The target was an HPt domain-containing protein from Bacillota: MGNFKSVFEAYGGDYDVTMSRFMGKETLYMKILGMMFQDENLKKLGTAIEENDLDAAFEAAHTLKGVAGNLGLTPFYDSVCRIVEPIRNREEREDYTQMYQEIQDEFSRVDELWKELSALGN

The starting binder was a nanobody, numbered sequentially rather than by an antibody scheme: EVQLVESGGGLVQPGRSLTLSCAASGFAIGDGISGWYRQAPGKQRELVAAILYRYTYYADSVKGRFTISRDNAKNSIYLQMNSLRPEDTALYYCAAPDQSRYIKWYWGQGTQVTVSS

Structure prediction before any mutation:
Amino acid sequence: MGNFKSVFEAYGGDYDVTMSRFMGKETLYMKILGMMFQDENLKKLGTAIEENDLDAAFEAAHTLKGVAGNLGLTPFYDSVCRIVEPIRNREEREDYTQMYQEIQDEFSRVDELWKELSALGN
Amino acid sequence: EVQLVESGGGLVQPGRSLTLSCAASGFAIGDGISGWYRQAPGKQRELVAAILYRYTYYADSVKGRFTISRDNAKNSIYLQMNSLRPEDTALYYCAAPDQSRYIKWYWGQGTQVTVSS
């Protein structure tokens, strides 16, 4: 079991930079991070890709990028960034489903981070 | 000089509405985490609502009644408070980060909301 900083940095985040955005308060960070698990944008991105609705896909992906960046979730952020730019340009691509699967895989790692961080508060 | 200035508080009857405004000067609020906090007499300061990029979060006690918004062109955040209750009586603060290398949080001086018959 590590402390909050060591767990966050083992995941791949920069603790000091990220926590400065949250007034150094780990409890505030955890409240805001919890919003991601109630967020529909990952589902909306998947649906938009299946429907080839690149306008809806961009809106969802751009939101995920902003949230991930502010929460310092660097591996997840990077996976979202890979899909955002082609969608911004409305490129027709066969690999959007694969990119989405990678984003889902990275989100499952955020879920594990959440569980580890929550266990420290207990 | 860096400032956050809240306005819009007042004395209102239960069931009425108020809109709080928070204008920033000397720095840009941007798309980072920002929000509204409140402190009732004898209680700890609590998060009321937060906005992060396009996401909004609300304390359970205000969900469905309060709405936070941000207008980056006006460098401001807002709190629409509907269906006010006596337990919403508090000093309301906005808080927002600075974009410096060491991100600072700035707080306003607060605006009083009193809900009373």
């Amino acid at each position: 079991m590590g402390n909050f900083k060591s767990v966050f940095e083992a995941y791949g985040g920069d603790y000091d930079v990220t926590m400065s955005r949250f007034m150094g308060k780990e409890t505030l960070y955890m409240k805001i991070l919890g919003m991601m698990f109630q967020d529909e944008n990952l589902k909306k991105l998947g649906t938009a890709i299946e429907e080839n609705d690149l306008d809806a896909a961009f809106e969802a992906a751009h939101t995920l990028k902003g949230v991930a960046g502010n929460l310092g979730l660097t591996p997840f952020y990077d996976s979202v960034c890979r899909i955002v730019e082609p969608i911004r340009n409305r490129e027709e691509r066969e690999d959007y489903t694969q990119m989405y699967q990678e984003i889902q895989d990275e989100f499952s790692r955020v879920d594990e981070l959440w569980k580890e961080l929550s266990a420290l508060g207990n | 000089e860096v400032q956050l200035v809240e306005s819009g508080g007042g004395l209102v009857q239960p069931g009425r509405s108020l809109t709080l405004s928070c204008a920033a000067s000397g720095f840009a609020i941007g798309d980072g985490i920002s929000g509204w906090y409140r402190q009732a007499p004898g209680k700890q300061r609590e998060l009321v609502a937060a906005i992060l990029y396009r996401y909004t979060y609300y304390a359970d006690s205000v969900k469905g009644r309060f709405t936070i918004s941000r207008d980056n062109a006006k460098n401001s955040i807002y709190l629409q408070m509907n269906s006010l209750r006596p337990e919403d009586t508090a000093l309301y603060y906005c808080a927002a980060p600075d974009q410096s290398r060491y991100i600072k949080w700035y707080w306003g001086q607060g605006t009083q909301v009193t809900v009373s018959s």

Every structure and binding outcome described here was predicted by computer, not measured.

## Candidate 1: position 105

The first mutation changed binder tryptophan 105 to tyrosine in CDR3, where the tryptophan lay against target Arg21, Phe22 and Met23. Predicted binding was essentially unchanged, and the starting design remained the incumbent, the best so far. Tyrosine kept Arg21 and Met23, suggesting that the Phe22 contact was dispensable here.

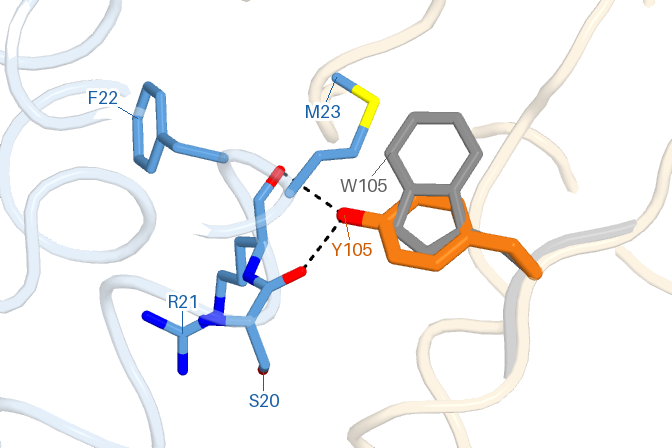
Tryptophan 105 (gray, overlaid on the new pose) to tyrosine (orange), with target Arg21, Phe22 and Met23 in blue. Throughout, dashed lines are the polar contacts of just the one model drawn; some don't hold up in repeat predictions, and the text doesn't count them.

## Candidate 2: positions 54, 55 and 57

Three CDR2 mutations came together: arginine 54 to valine, tyrosine 55 to glutamate and tyrosine 57 to methionine. Arg54 had grazed target Thr63, Tyr55 had touched Val67 and hydrogen-bonded to Asp39, and Tyr57 had met Met35. The set was predicted to impair binding severely. No reliable pose emerged; repulsion between glutamate and target Asp39 was one possible cause.

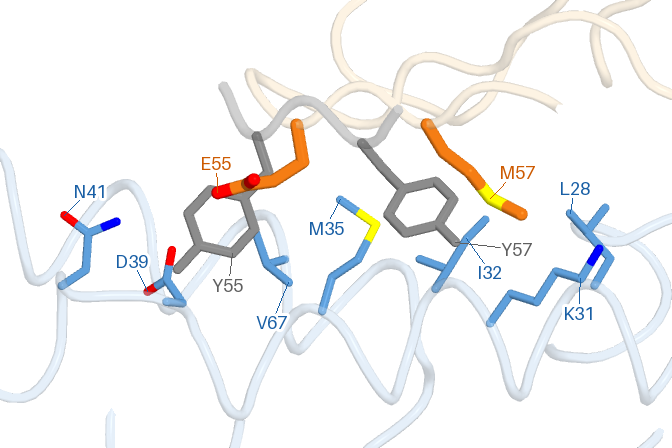
Tyrosine 55 to glutamate and tyrosine 57 to methionine, with target Met35, Asp39 and Val67.

## Candidate 3: position 32

Mutating glycine 32 to isoleucine altered a CDR1 residue that only brushed target Asn70. Expected affinity rose greatly, making this the incumbent. Isoleucine itself still made little contact, but the backbones of binder Asp31 and Ile33 gained hydrogen bonds to Asn70. Replacing flexible glycine with a beta-branched residue probably steadied the loop in a suitable shape.

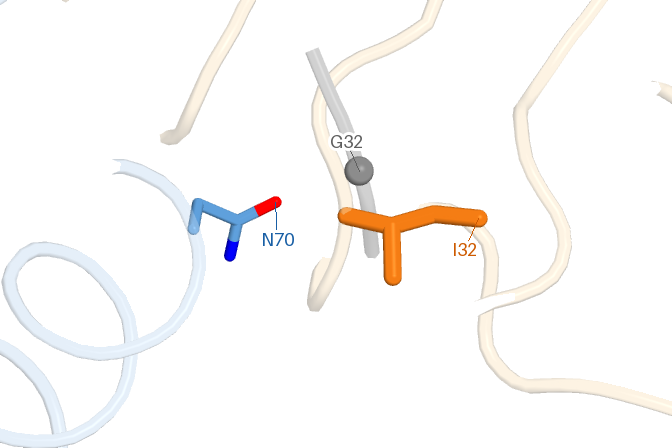
Glycine 32 to isoleucine, with target Asn70.

## Candidate 4: position 53

In CDR2, tyrosine 53 to glutamine replaced a ring covering target Thr63, Gly66 and Val67. The mutation was predicted to impair binding and was dropped. Glutamine reached only Val67. Glycine leaves a shallow spot on a helix, which a broad ring likely covered better.

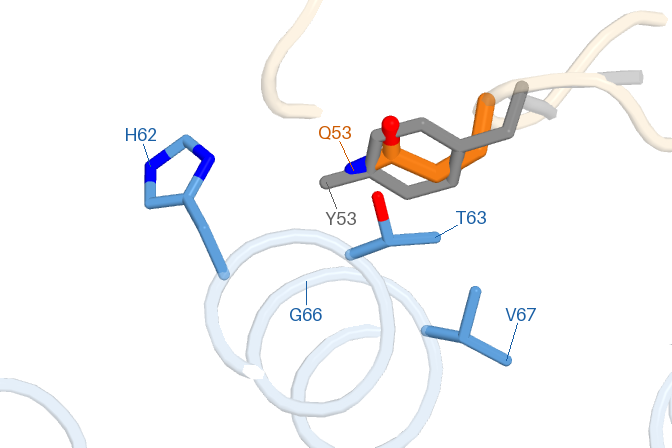
Tyrosine 53 to glutamine, with target Thr63, Gly66 and Val67.

## Candidate 5: position 33

Binder Ile33 rested against target Arg21 and Phe22, its backbone bonded to Asn70. Changing isoleucine 33 to valine was expected to reduce affinity, so isoleucine stayed. All these contacts survived, leaving the result unexplained, though one carbon fewer may have loosened the fit.

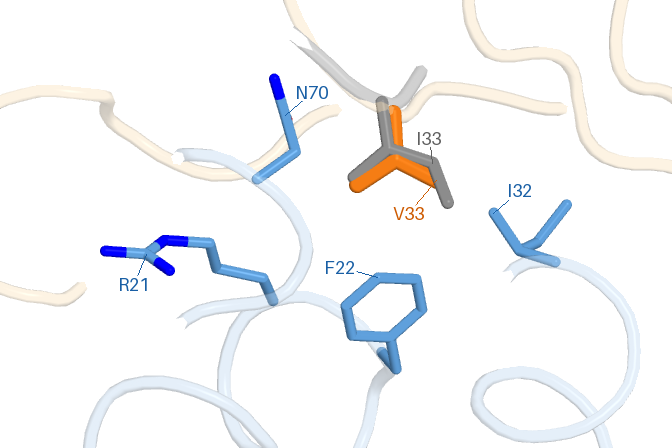
Isoleucine 33 to valine, with target Arg21, Phe22 and Asn70.

## Candidate 6: position 54

Arginine 54 to histidine changed a CDR2 residue with no stable target contact in the incumbent. Predicted binding improved, and the mutation was carried forward. Histidine hydrogen-bonded to target Asp39, although removing a long, charged side chain that lacked a partner may have mattered more than that bond.

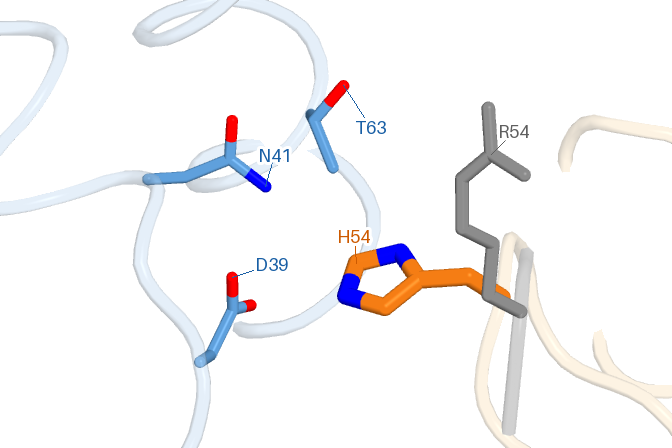
Arginine 54 to histidine, with target Asp39, Asn41 and Thr63.

## Candidate 7: position 97

In CDR3, proline 97 to tryptophan replaced a residue lying against target Arg21. Expected affinity fell, and the incumbent stood. Tryptophan touched both Ser20 and Arg21, but binder Ile33 lost its backbone bond to target Asn70. The added bulk may have displaced CDR1.

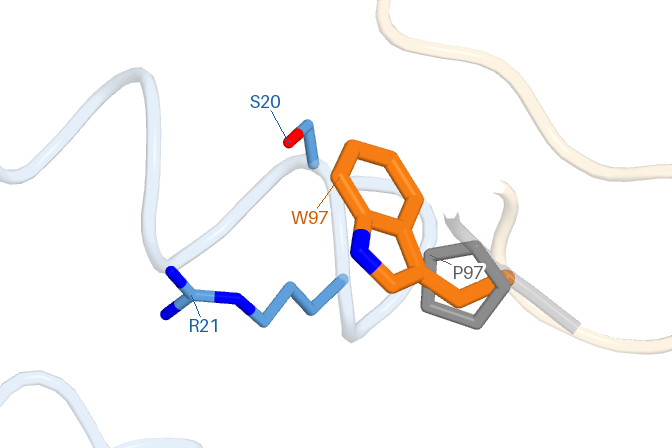
Proline 97 to tryptophan, with target Ser20 and Arg21.

## Candidate 8: position 52

Leucine 52 to isoleucine moved the branch point of a CDR2 side chain that leaned on target Asn70. This was predicted to impair binding sharply and was discarded. Isoleucine kept Asn70 and added target Ile32, and binder Arg101 gained a salt bridge to Asp14, but binder Ile33 lost Arg21. The altered shape perhaps disturbed neighboring packing, though the contacts hardly explained so large an effect.

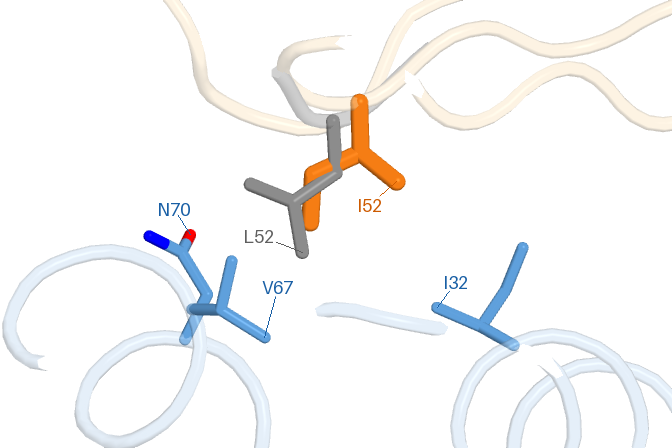
Leucine 52 to isoleucine, with target Ile32, Val67 and Asn70.

## Candidate 9: positions 33, 52 and 53

This candidate combined isoleucine 33 to leucine, leucine 52 to tyrosine and tyrosine 53 to asparagine. Between them, the old residues had contacted target Arg21, Phe22, Thr63, Gly66, Val67 and Asn70. A large drop in predicted affinity left the incumbent in place.

Tyr52 hydrogen-bonded to the target backbone at Val67, Asn70 and Leu71, and Asn53 bonded to Asn70. However, Leu33 lacked the Arg21 contact, Asn53 missed Thr63 and Gly66, and both CDR1 backbone bonds vanished. The new bonds apparently could not compensate, though no single mutation could be blamed.

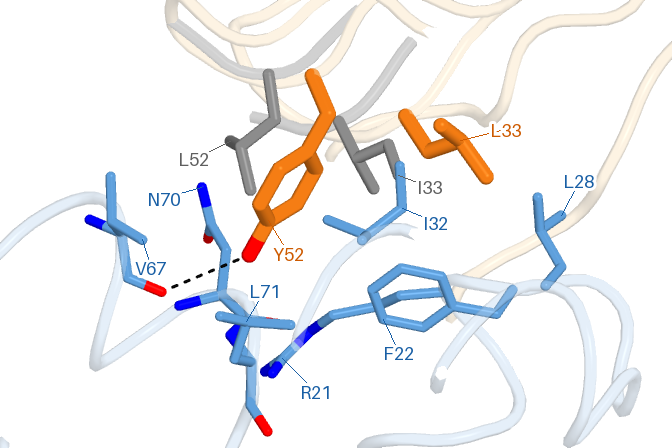
Leucine 52 to tyrosine and isoleucine 33 to leucine, with target Phe22, Val67, Asn70 and Leu71.

## Candidate 10: positions 32, 33 and 103

Isoleucine 32 to glycine accompanied isoleucine 33 to valine and isoleucine 103 to leucine. Binder Ile32 had skimmed target Asn70, Ile33 had engaged Arg21, Phe22 and Asn70, and Ile103 had touched Ser20. Together they were expected to reduce affinity greatly, and none was kept. Leu103 retained Ser20, but Val33 held only Phe22 and both CDR1 backbone bonds disappeared. Candidates 3 and 5 made the two CDR1 mutations the likelier causes.

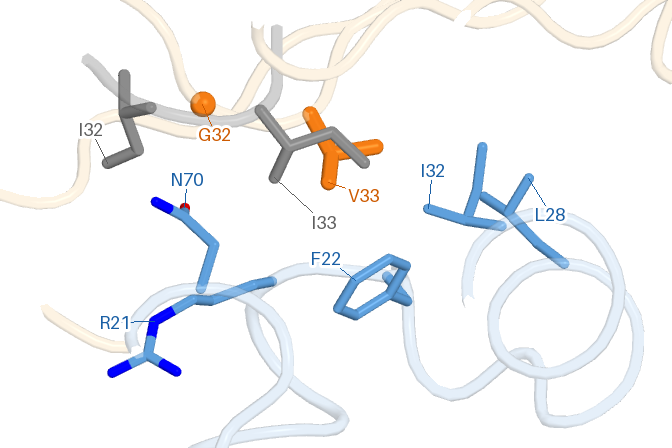
Isoleucine 33 to valine and isoleucine 32 to glycine, with target Arg21, Phe22 and Asn70.

## Candidate 11: position 31

Binder Asp31 bonded to target Asn70 through its backbone. Mutating aspartate 31 to tyrosine left predicted binding about the same, so aspartate stayed. The bond persisted, plausibly because it did not depend on this side chain.

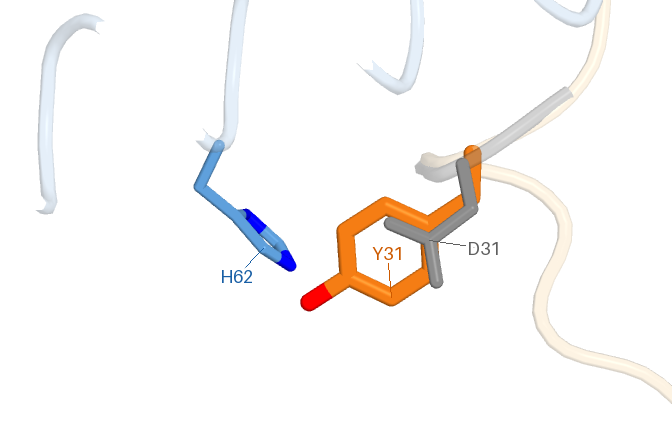
Aspartate 31 to tyrosine, with target His62.

## Candidate 12: position 97

Proline 97 to tyrosine put an aromatic ring where proline met target Arg21. It was predicted to impair binding, and proline was retained. Tyrosine kept Arg21 and hydrogen-bonded to Ser20, yet binder Ile33 again lost its bond to Asn70. Both large rings thus seemed to gain local contact at the expense of CDR1.

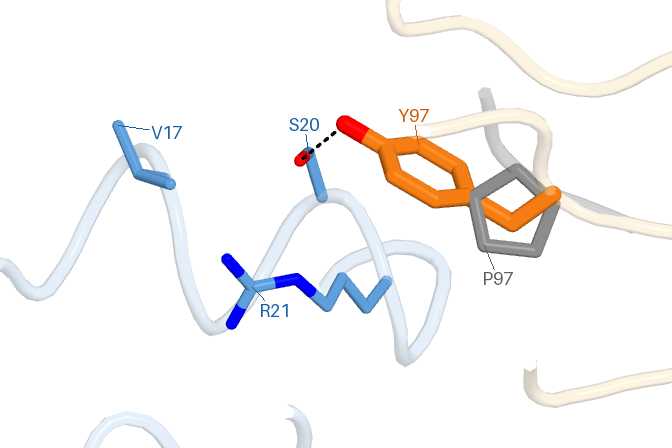
Proline 97 to tyrosine, with target Val17, Ser20 and Arg21.

## Candidate 13: position 32

Isoleucine 32 to glutamine exchanged a binder residue in only glancing contact with target Asn70. Lower affinity was expected, and the incumbent held. The contacts were unchanged and offered no explanation, but glutamine, lacking a beta branch, may have supported the loop less well.

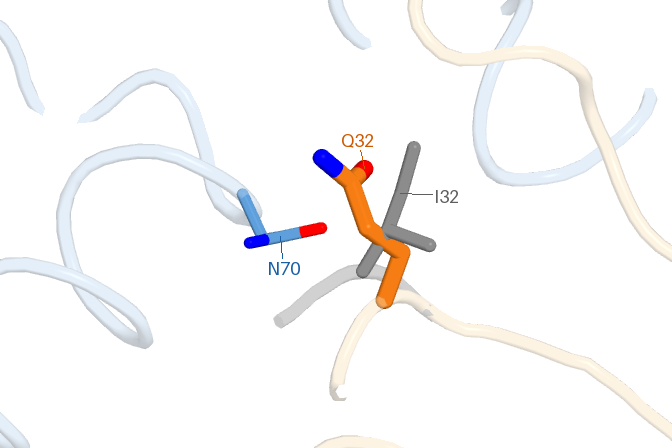
Isoleucine 32 to glutamine, with target Asn70.

## Candidate 14: positions 56, 98 and 102

Threonine 56 to lysine in CDR2 joined aspartate 98 to glycine and tyrosine 102 to proline in CDR3. Thr56 had grazed target Met35; the others had no lasting contact. The combination was predicted to improve binding and became the incumbent. The new residues touched the target no more than the old, but binder Arg101 now reached target Val17. Glycine and proline might have reshaped CDR3, although no mutation was tested alone.

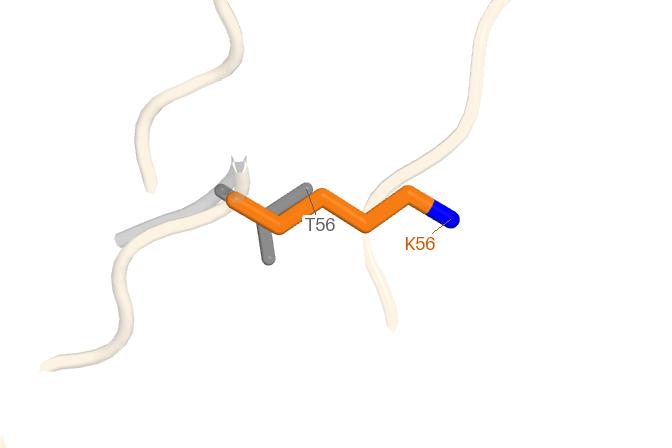
Threonine 56 to lysine, with no target residue near enough to show.

## Candidate 15: position 53

Tyrosine 53 to glycine removed the side chain spanning target Thr63, Gly66 and Val67. This was expected to reduce affinity and was not adopted. Glycine made no stable contact, supporting the inference from glutamine that this patch favored broad coverage.

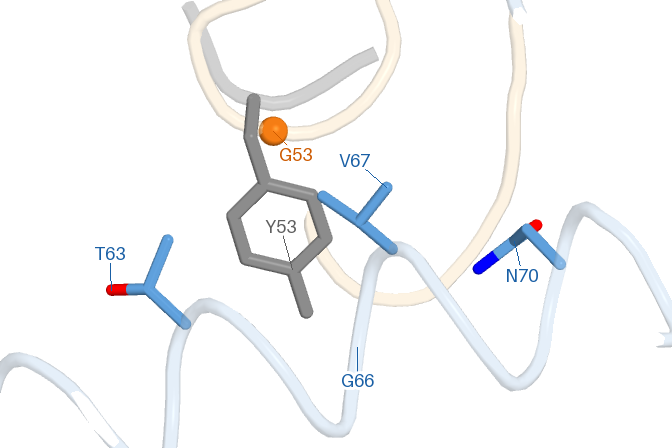
Tyrosine 53 to glycine, with target Thr63, Gly66 and Val67.

## Candidate 16: position 54

Histidine 54 to threonine replaced a hydrogen-bond partner of target Asp39. Predicted affinity hardly moved, and histidine remained. Threonine had no steady contact, so the bond appeared optional, and the gain in candidate 6 more likely came from losing arginine.

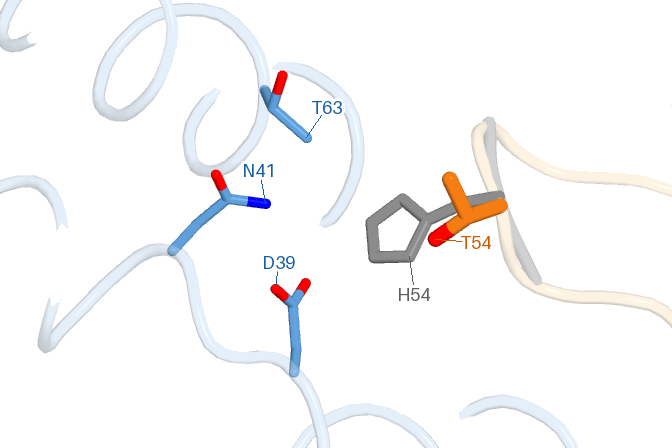
Histidine 54 to threonine, with target Asp39, Asn41 and Thr63.

## Candidate 17: position 57

In the incumbent, Tyr57 lay against target Leu28 and Lys31. Tyrosine 57 to methionine was expected to leave affinity much as it was, and tyrosine stayed. Methionine kept both contacts and added Met35, suggesting that nonpolar packing sufficed. This pointed toward positions 54 or 55 in candidate 2, although the background differed.

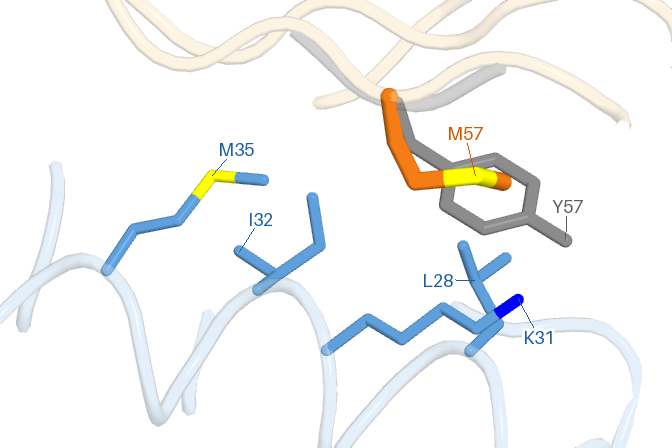
Tyrosine 57 to methionine, with target Leu28, Lys31 and Met35.

## The final design and the target's preferences

Candidate 14 was the best overall: EVQLVESGGGLVQPGRSLTLSCAASGFAIGDIISGWYRQAPGKQRELVAAILYHYKYYADSVKGRFTISRDNAKNSIYLQMNSLRPEDTALYYCAAPGQSRPIKWYWGQGTQVTVSS

It carried glycine 32 to isoleucine, arginine 54 to histidine, threonine 56 to lysine, aspartate 98 to glycine and tyrosine 102 to proline. Together these were expected to enhance affinity greatly over the start.

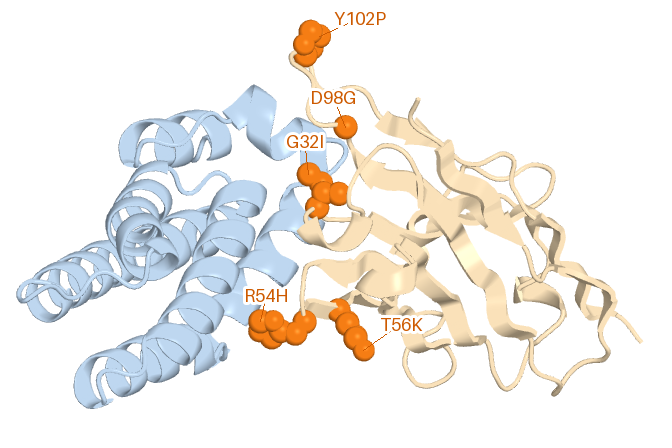
The final complex, with the target pale blue, the binder pale orange and side chains differing from the start as orange spheres.

The predictions favored a CDR1 whose backbone at positions 31 and 33 bonded to target Asn70, with isoleucine at 32 and another at 33 against target Arg21 and Phe22. In CDR2 they favored leucine at 52, tyrosine at 53 across the helix at target Gly66, and something more compact than arginine at 54. Binder Tyr55, bonded to target Asp39 amid Met35, Met36 and Val67, looked worth keeping, though it was never mutated alone. In CDR3, proline suited position 97 better than large aromatics, while Gly98 and Pro102 were supported only as a set with Lys56.

Binder positions 31, 57 and 105 each tolerated a substitute. The predictions argued against shrinking residues 33 or 53, moving the branch at 52, or adding contacts at the cost of the backbone bonds to target Asn70.